Client: A tryptophan on a strand marks this site on a SecDF P1 head subdomain domain-containing protein from Verrucomicrobiota. The target sequence is MNLLRLRFNYYLFAVLLLTAAGCASGPDRKSRKEESVVQLFMEAEADIGDQTAVIQVVRSVPVPVRIYKRPFLDSSELVDAAVVDVVGGFVVQLQFTAHGALVLEQVSTAHRGSRIAVFGIFPGGRWLAAPVVANRITNGVFVFTPDATREEAERLVRGLNNVAIRLGNKPKPGKTKGTRE

My starting design, a 63-residue minibinder, is QEEELEELLKAVQEFIDYYLENGKPPSEKTQKKLLKYFIKYMELKKKKRKKKKKKKDKYKYKF

Predicted structure:
């Protein structure tokens, strides 16, 4: 039964990951690497039972937003993430693959004026933003102001880039070039 | 592989449903476990799409 084999595989992976994550004794290649995930959800116009739900964004002054529960895009299509300084603070910038860019263009064209809700896990999960899509997005770049401190945003971005490398969307840093600091 | 992907997708959706129903996340320990599930789900989803693309390309070059 594939379900039983699937559960067995999870236990093996979980044990290996826990061992690798053991910073005191674990293997050095994965034990110190941070991981993060984001998912993008489209705002829903109406209550469609089990297909929609209401979320709260902005922890200090919660704003309700109805979304479709099925995300239209996630960090499996992410190539790069960055914290970018802007007037009055910072934003998180997400760069998607060519496929992700097409999806983002389709959504931003069809749903102009609606919100895109951003759920992040790093490792704690929360709703980070729900910016209004004012313009069509054609370059595969999505920008949002996260409900996060700069330190949290930097942690999120490091984890997103580490996963992008793991998935093969982003090149590994060159060991012989040593251009990173 | 398809059954594993469906199980992972269900686990991801159940986490989102839990968050939506309770208005707060589960424990930090549970969230770390779910993060690894999300990553595994994304890896398998990416593999599935690559296999579909290779299959379509193979049919294009049917010789």
């Amino acid at each position: 039964m594939n379900l039983l084999r699937l559960r067995f595989n999870y236990y093996l992976f979980a044990v290996l990951l826990l061992t690798a994550a053991g910073c005191a004794s674990g293997p050095d290649r994965k034990s110190r690497k941070e991981e993060s995930v984001v998912q993008l959800f489209m705002e829903a116009e109406a209550d469609i039972g089990d297909q929609t739900a209401v979320i709260q964004v902005v922890r200090s002054v919660p704003v309700p937003v109805r979304i479709y529960k099925r995300p239209f895009l996630d960090s499996s299509e992410l190539v790069d993430a960055a914290v970018v300084d802007v007037v009055g603070g910072f934003v998180v910038q997400l760069q998607f693959t060519a496929h992700g860019a097409l999806v983002l263009e389709q959504v931003s064209t069809a749903h102009r004026g609606s919100r895109i809700a951003v759920f992040g896990i790093f490792p704690g999960g929360r709703w980070l933003a729900a910016p209004v899509v004012a313009n069509r997005i054609t370059n595969g770049v999505f920008v949002f102001t996260p409900d996060a401190t700069r330190e949290e945003a930097e942690r999120l971005v490091r984890g997103l880039n580490n996963v992008a490398i793991r998935l093969g969307n982003k090149p590994k840093p060159g060991k012989t070039k040593g251009t990173r600091e | 592989q398809e059954e594993e992907l469906e199980e992972l997708l269900k686990a991801v959706q159940e986490f989102i449903d839990y968050y939506l129903e309770n208005g707060k996340p589960p424990s930090e320990k549970t969230q770390k476990k779910l993060l690894k599930y999300f990553i595994k789900y994304m890896e398998l989803k990416k593999k599935k799409r690559k296999k579909k693309k290779k299959k379509k390309d193979k049919y294009k070059y049917k010789f």

Consultant: Its first helix lies against that tryptophan, target W127, and its second reaches from target G124 to R166. Every structure and binding effect here is a computed judgment, not a measurement.

Client: Does the binder bind better with V12A+Y19F?

Consultant: No, it is predicted to bind worse, with no reliable pose. In the first helix, V12 only grazes target Q39, while Y19 lies against target F119 and W127 and hydrogen-bonds to the G125 backbone. Phenylalanine lacks the hydroxyl, which may matter, though either mutation could be responsible.

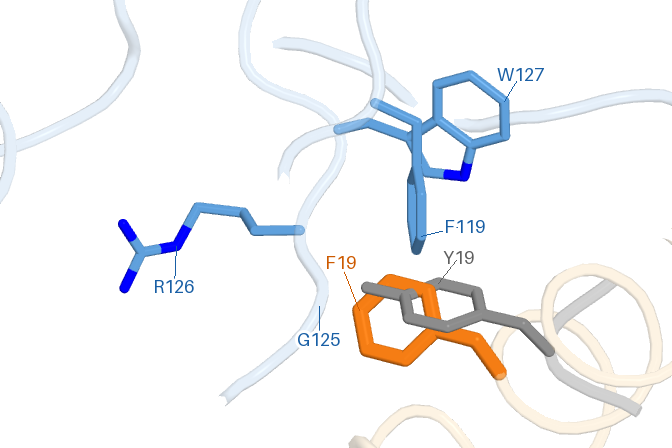
Y19F near target F119, G125 and W127, with the old side chain gray, the new one orange and target residues blue. Throughout, dashed lines are the polar contacts of just the one model drawn; the discussion ignores those that don't recur across predictions.

Client: Could L8Q+F15Y weaken the interaction?

Consultant: Unlikely; predicted binding stays similar. Position 8 makes no lasting contact either way. Y15 keeps target F119 but trades I121 for a hydrogen bond to the G125 backbone, perhaps an even exchange.

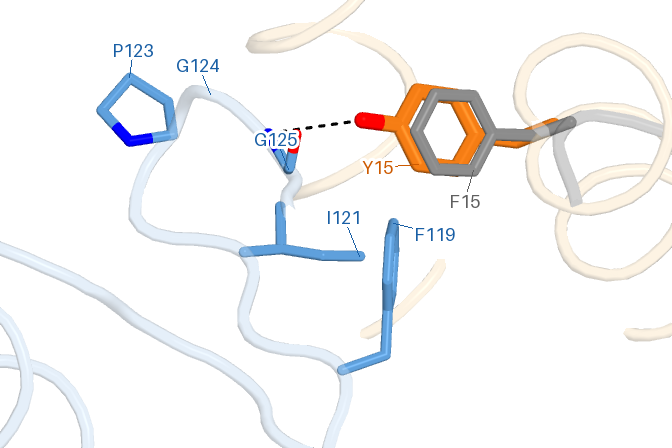
F15Y with target F119, I121 and G125.

Client: Is L9I+D17G+L20M a downgrade?

Consultant: No, a predicted lateral move. Position 9 loses a faint touch on target R70, and glycine removes the salt bridge to target K69. Flexible M20 leaves target I55 for A53, I67 and W127, possibly compensating.

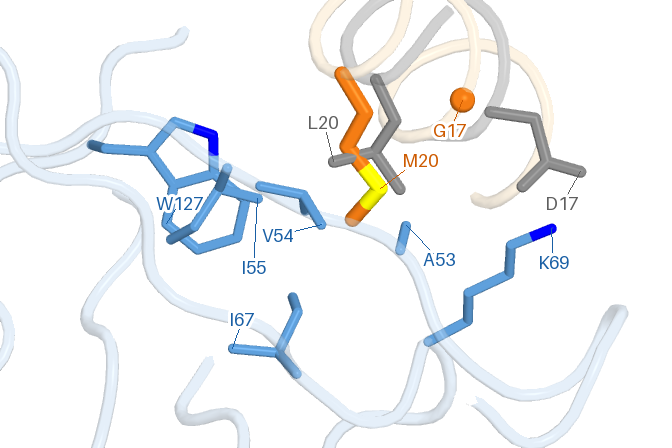
L20M and D17G with target A53, I55, I67, K69 and W127.

Client: My guess is that L34M+F38N would impair recognition. True?

Consultant: Not true; predicted recognition improves greatly, making this the current lead. Both sit in the second helix, where position 34 has no stable contact before or after. F38 rests on target V37 and I121; N38 keeps V37 and hydrogen-bonds to target Q39. Pairing two amides plausibly helps, although M34 may contribute.

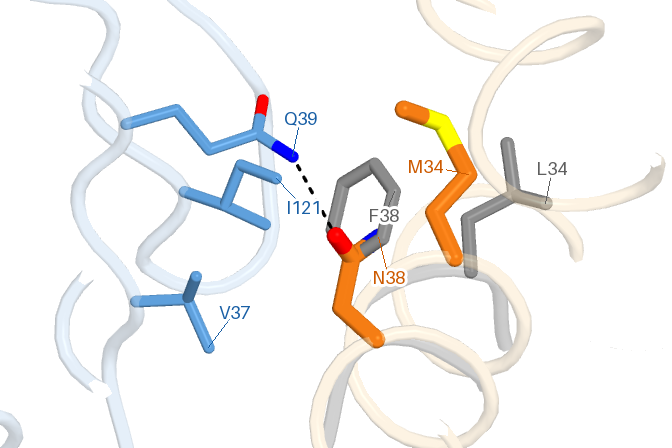
F38N and L34M with target V37, Q39 and I121.

Client: If that lead carried I16R+Q31L+L35V, would binding get stronger?

Consultant: No, it is expected to weaken. R16 trades target F119 for K69 and P71, and L31 cannot keep glutamine's hydrogen bond to the target G124 backbone. Binder L35 spans target E35, S36, V37, I121 and P123, whereas shorter valine reaches only E35 and I121.

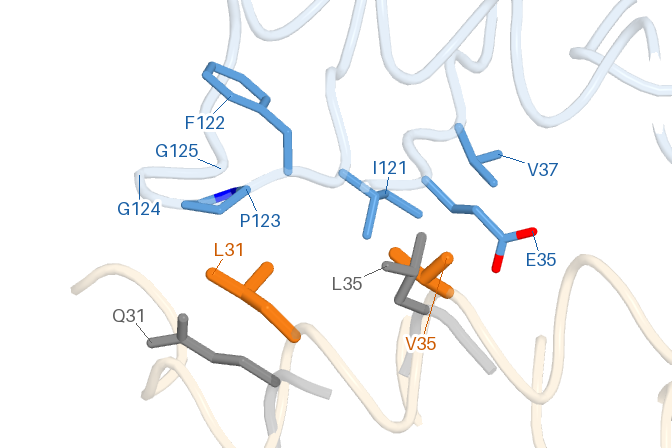
L35V and Q31L with target E35, V37, I121, P123 and G124.

Client: Does it bind better with Q31N+I39H?

Consultant: No, far worse in the prediction, with no trustworthy placement. Asparagine shortens the side chain that reaches target G124. Binder I39 nestles against target E35, V163 and R166, where a polar ring may fit poorly.

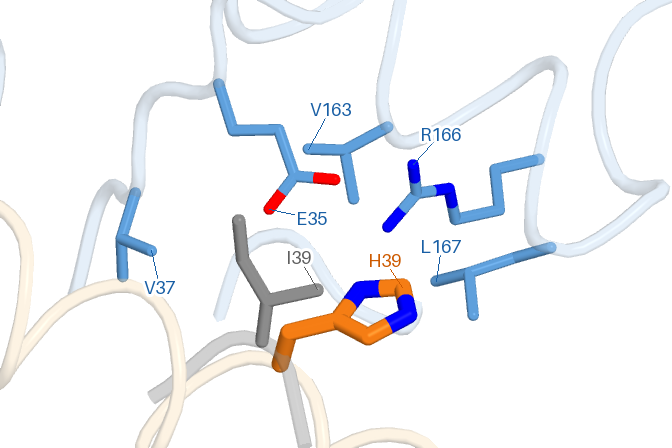
I39H with target E35, V163 and R166.

Client: Could L35E+E43Q weaken the interaction?

Consultant: Yes, the predicted loss is large, and the pose is uncertain. Glutamate would bring a negative charge beside target V37, I121 and the acidic E35. Neutral Q43 also forfeits the salt bridge to target R166.

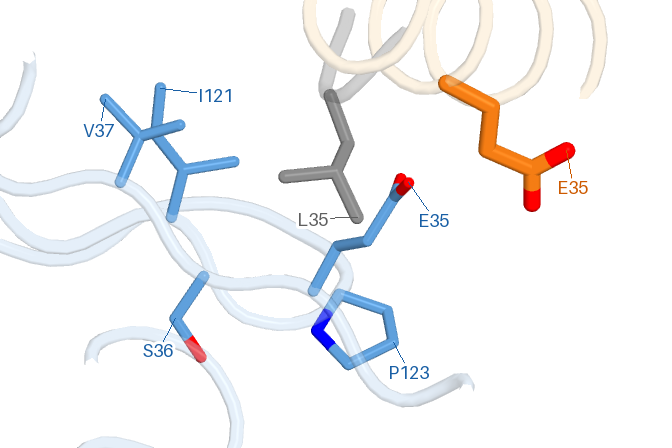
L35E with target E35, V37 and I121.

Client: Would V12I+N38F count as a downgrade?

Consultant: Yes, a predicted downgrade. Position 12 still just brushes target Q39. The restored phenylalanine contacts target V37, Q39 and I121 but loses the hydrogen bond. Since M34 remains, this strengthens the case for N38 without isolating it.

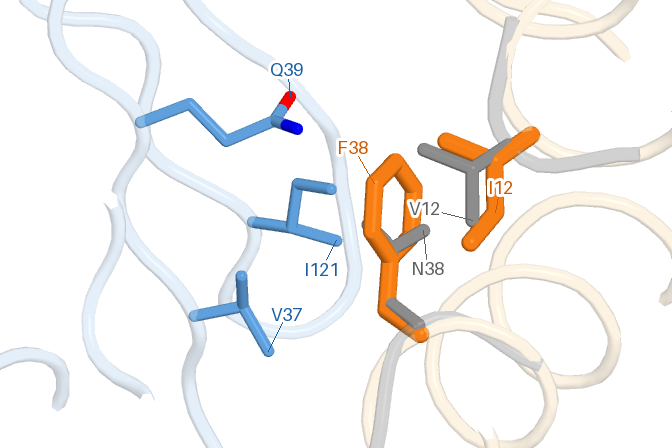
N38F and V12I with target V37, Q39 and I121.

Client: Suppose I say L35V+K45M impairs recognition. True?

Consultant: True, and severely, by the prediction. Valine again gives up target S36, V37 and P123. Uncharged M45 loses lysine's salt bridge to target D74 and finds no lasting partner. Both losses probably count.

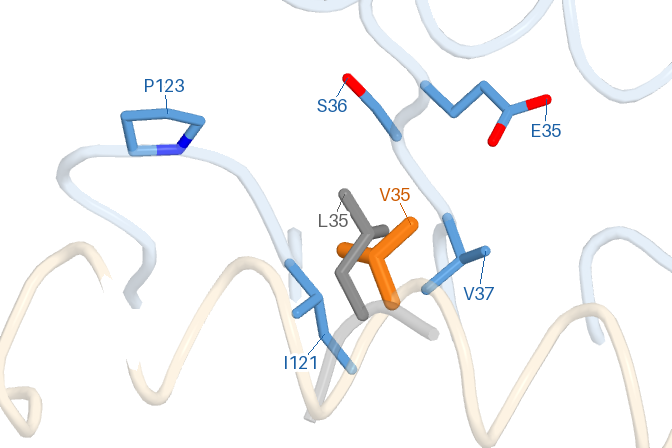
L35V with target E35, S36, V37, I121 and P123.

Client: Would V12S+Q31S+E43Y make binding stronger?

Consultant: No, modelled binding weakens. S12 remains marginal, and small S31 keeps target P123 but loses the G124 hydrogen bond. Y43 still touches target L167 but has no charge to pair with R166.

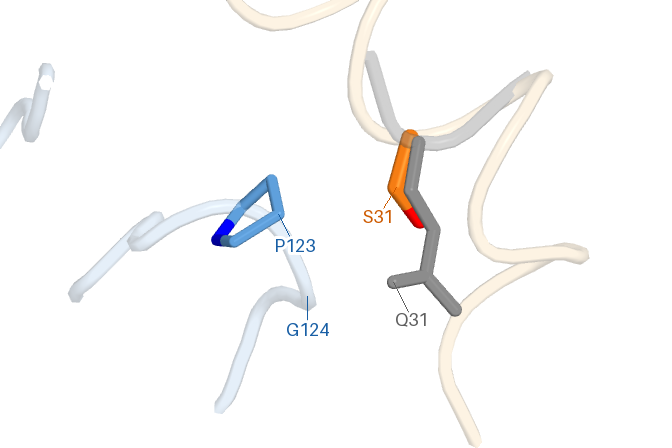
Q31S with target P123 and G124.

Client: Does Y19H+K32Q+L35N bind better?

Consultant: No, it is predicted far worse, and no pose is dependable. The variant alters binder Y19 on target F119 and K32 on target P123, and makes position 35 polar. Poorer coverage of these nonpolar surfaces is a plausible cause.

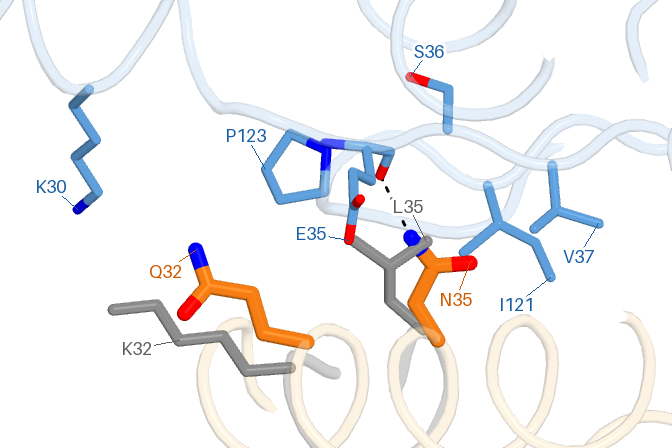
L35N and K32Q with target E35, V37, I121 and P123.

Client: Could L20E+L35N+K46I weaken the interaction?

Consultant: Yes, a large weakening is expected. E20 trades target K69 for a backbone hydrogen bond at V54. N35 bonds to the target E35 backbone but loses S36, V37 and P123. I46 touches target L167 and drops lysine's bond to N169. The new hydrogen bonds apparently cannot cover these losses.

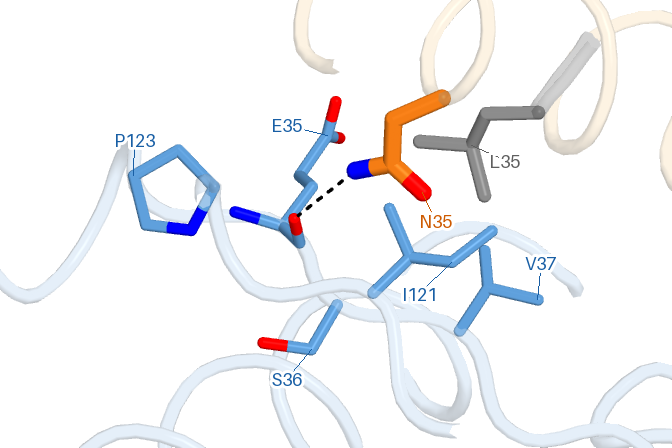
L35N with target E35, S36, V37, I121 and P123.

Client: Should I consider Q13Y+I16T+L35I a downgrade?

Consultant: Yes, by the prediction. Y13 settles against target R70, but smaller, polar T16 leaves target F41 and F119. Like valine, I35 reaches only target E35 and I121, suggesting that leucine's shape matters as well as its hydrophobicity.

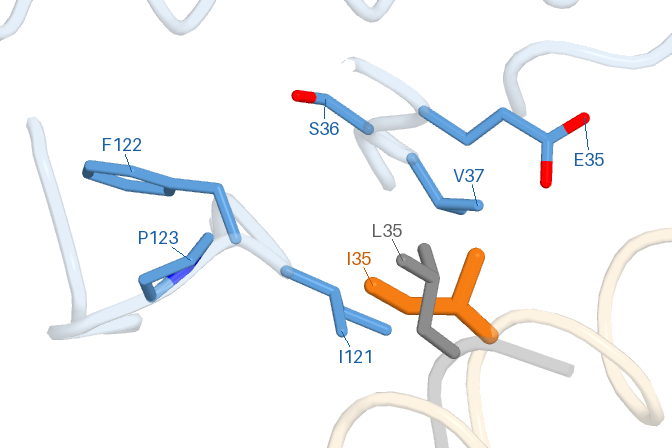
L35I with target E35, V37, I121 and P123.

Client: Is it true that Q31W+M42H would impair recognition?

Consultant: True, predicted recognition falls sharply, leaving no credible pose. Tryptophan adds bulk beside target P123 and G124. Histidine replaces a flexible, nonpolar methionine lying across target V37, D74, S75 and S76. This variant cannot separate their effects.

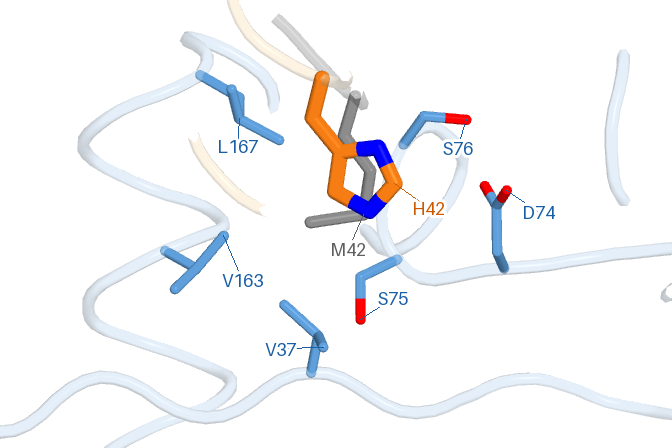
M42H with target V37, D74, S75 and S76.

Client: With Y19T+N38L+K45Y, would binding get stronger?

Consultant: No, it should weaken greatly, and the modelled placement is unreliable. These mutations remove the side chains that bond to target G125, Q39 and D74, respectively. Leucine, for instance, offers Q39 no polar partner.

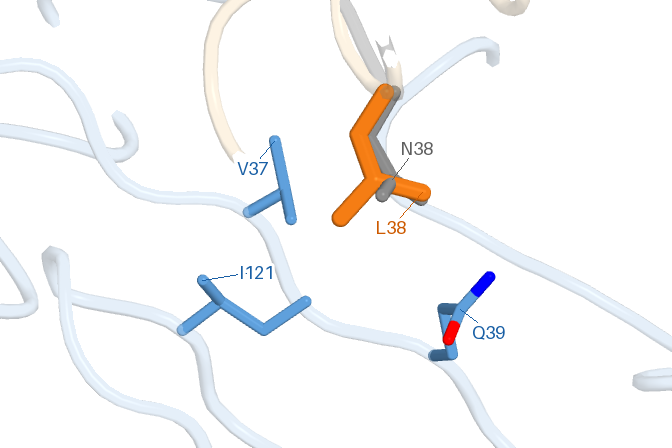
N38L with target V37, Q39 and I121.

Client: Does the binder do better with Q13N+M42F?

Consultant: Yes, predicted binding improves, and this becomes the current lead. N13 makes fuller contact with target R70, and binder D17 switches its salt bridge from K69 to R70. F42 keeps methionine's partners and adds target L167, so a broad nonpolar ring may fill this spot better.

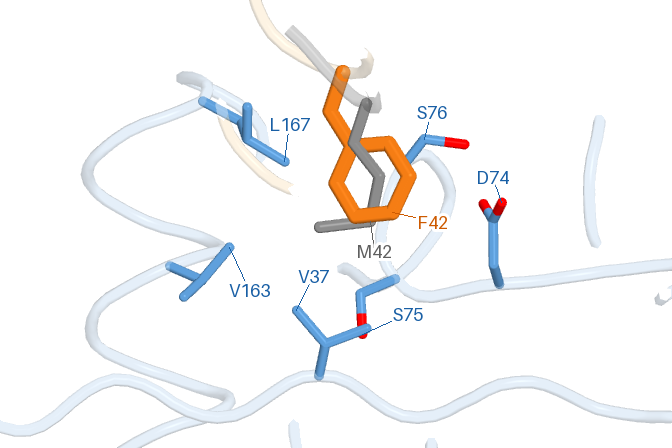
M42F with target V37, D74, S75, S76 and L167.

Client: Could Y19L+Q31W+R49K weaken the interaction?

Consultant: Unlikely; it is predicted to strengthen it, so all three mutations join the current lead. L19 keeps target F119 but releases W127, and K49 loses the salt bridge to target E77. W31 exchanges a backbone hydrogen bond at target G125 for contact with F122 and P123, good partners for a large ring. That hints at histidine as the problem in Q31W+M42H, though the background differs.

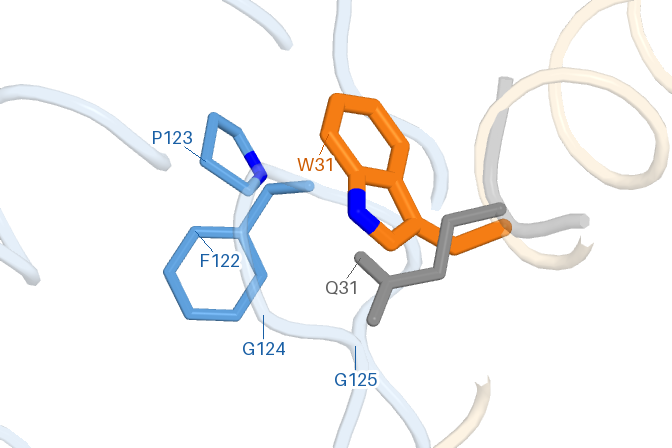
Q31W with target F122, P123 and G125.

Client: Is V12M+K46I a downgrade?

Consultant: Yes, a large predicted one. M12 still only skims target Q39. K46 hydrogen-bonds to target N169 and the L167 backbone, while isoleucine can only lean on L167. The pose shifts, and binder N13 and D17 leave target R70. Losing lysine's bonds is the likelier cause.

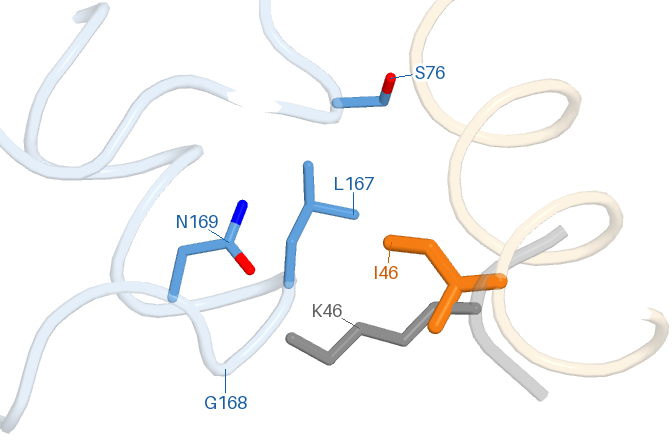
K46I with target L167, G168 and N169.

Client: Which design comes out best overall?

Consultant: The one carrying Q13N+Y19L+Q31W+L34M+F38N+M42F+R49K. It is predicted to bind far better than the start, with a confidently modelled interface. Its sequence is QEEELEELLKAVNEFIDYLLENGKPPSEKTWKKMLKYNIKYFELKKKKKKKKKKKKDKYKYKF

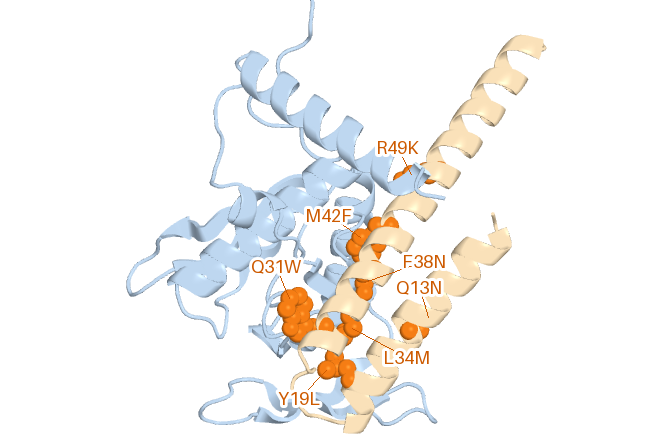
The final complex, with the target pale blue, the binder pale orange and side chains that differ from the start as orange spheres.

Client: What does this target want from a binder?

Consultant: The predictions favor a second helix with L35 over target V37 and I121, a small amide at 38 for target Q39, and nonpolar I39 and F42 toward target V163 and L167. W31 covers target F122 and P123, while binder E43, K45 and K46 supply polar partners for target R166, S76 and N169. In the first helix, they favor nonpolar I16 and L19 against target F41 and F119, with N13 and D17 at target R70.

They argue against polar or beta-branched residues at 35, histidine at 39 or 42, nonpolar replacements for N38 or K46, and removing the charge at 43 or 45. Every variant combines mutations, so each preference remains an inference.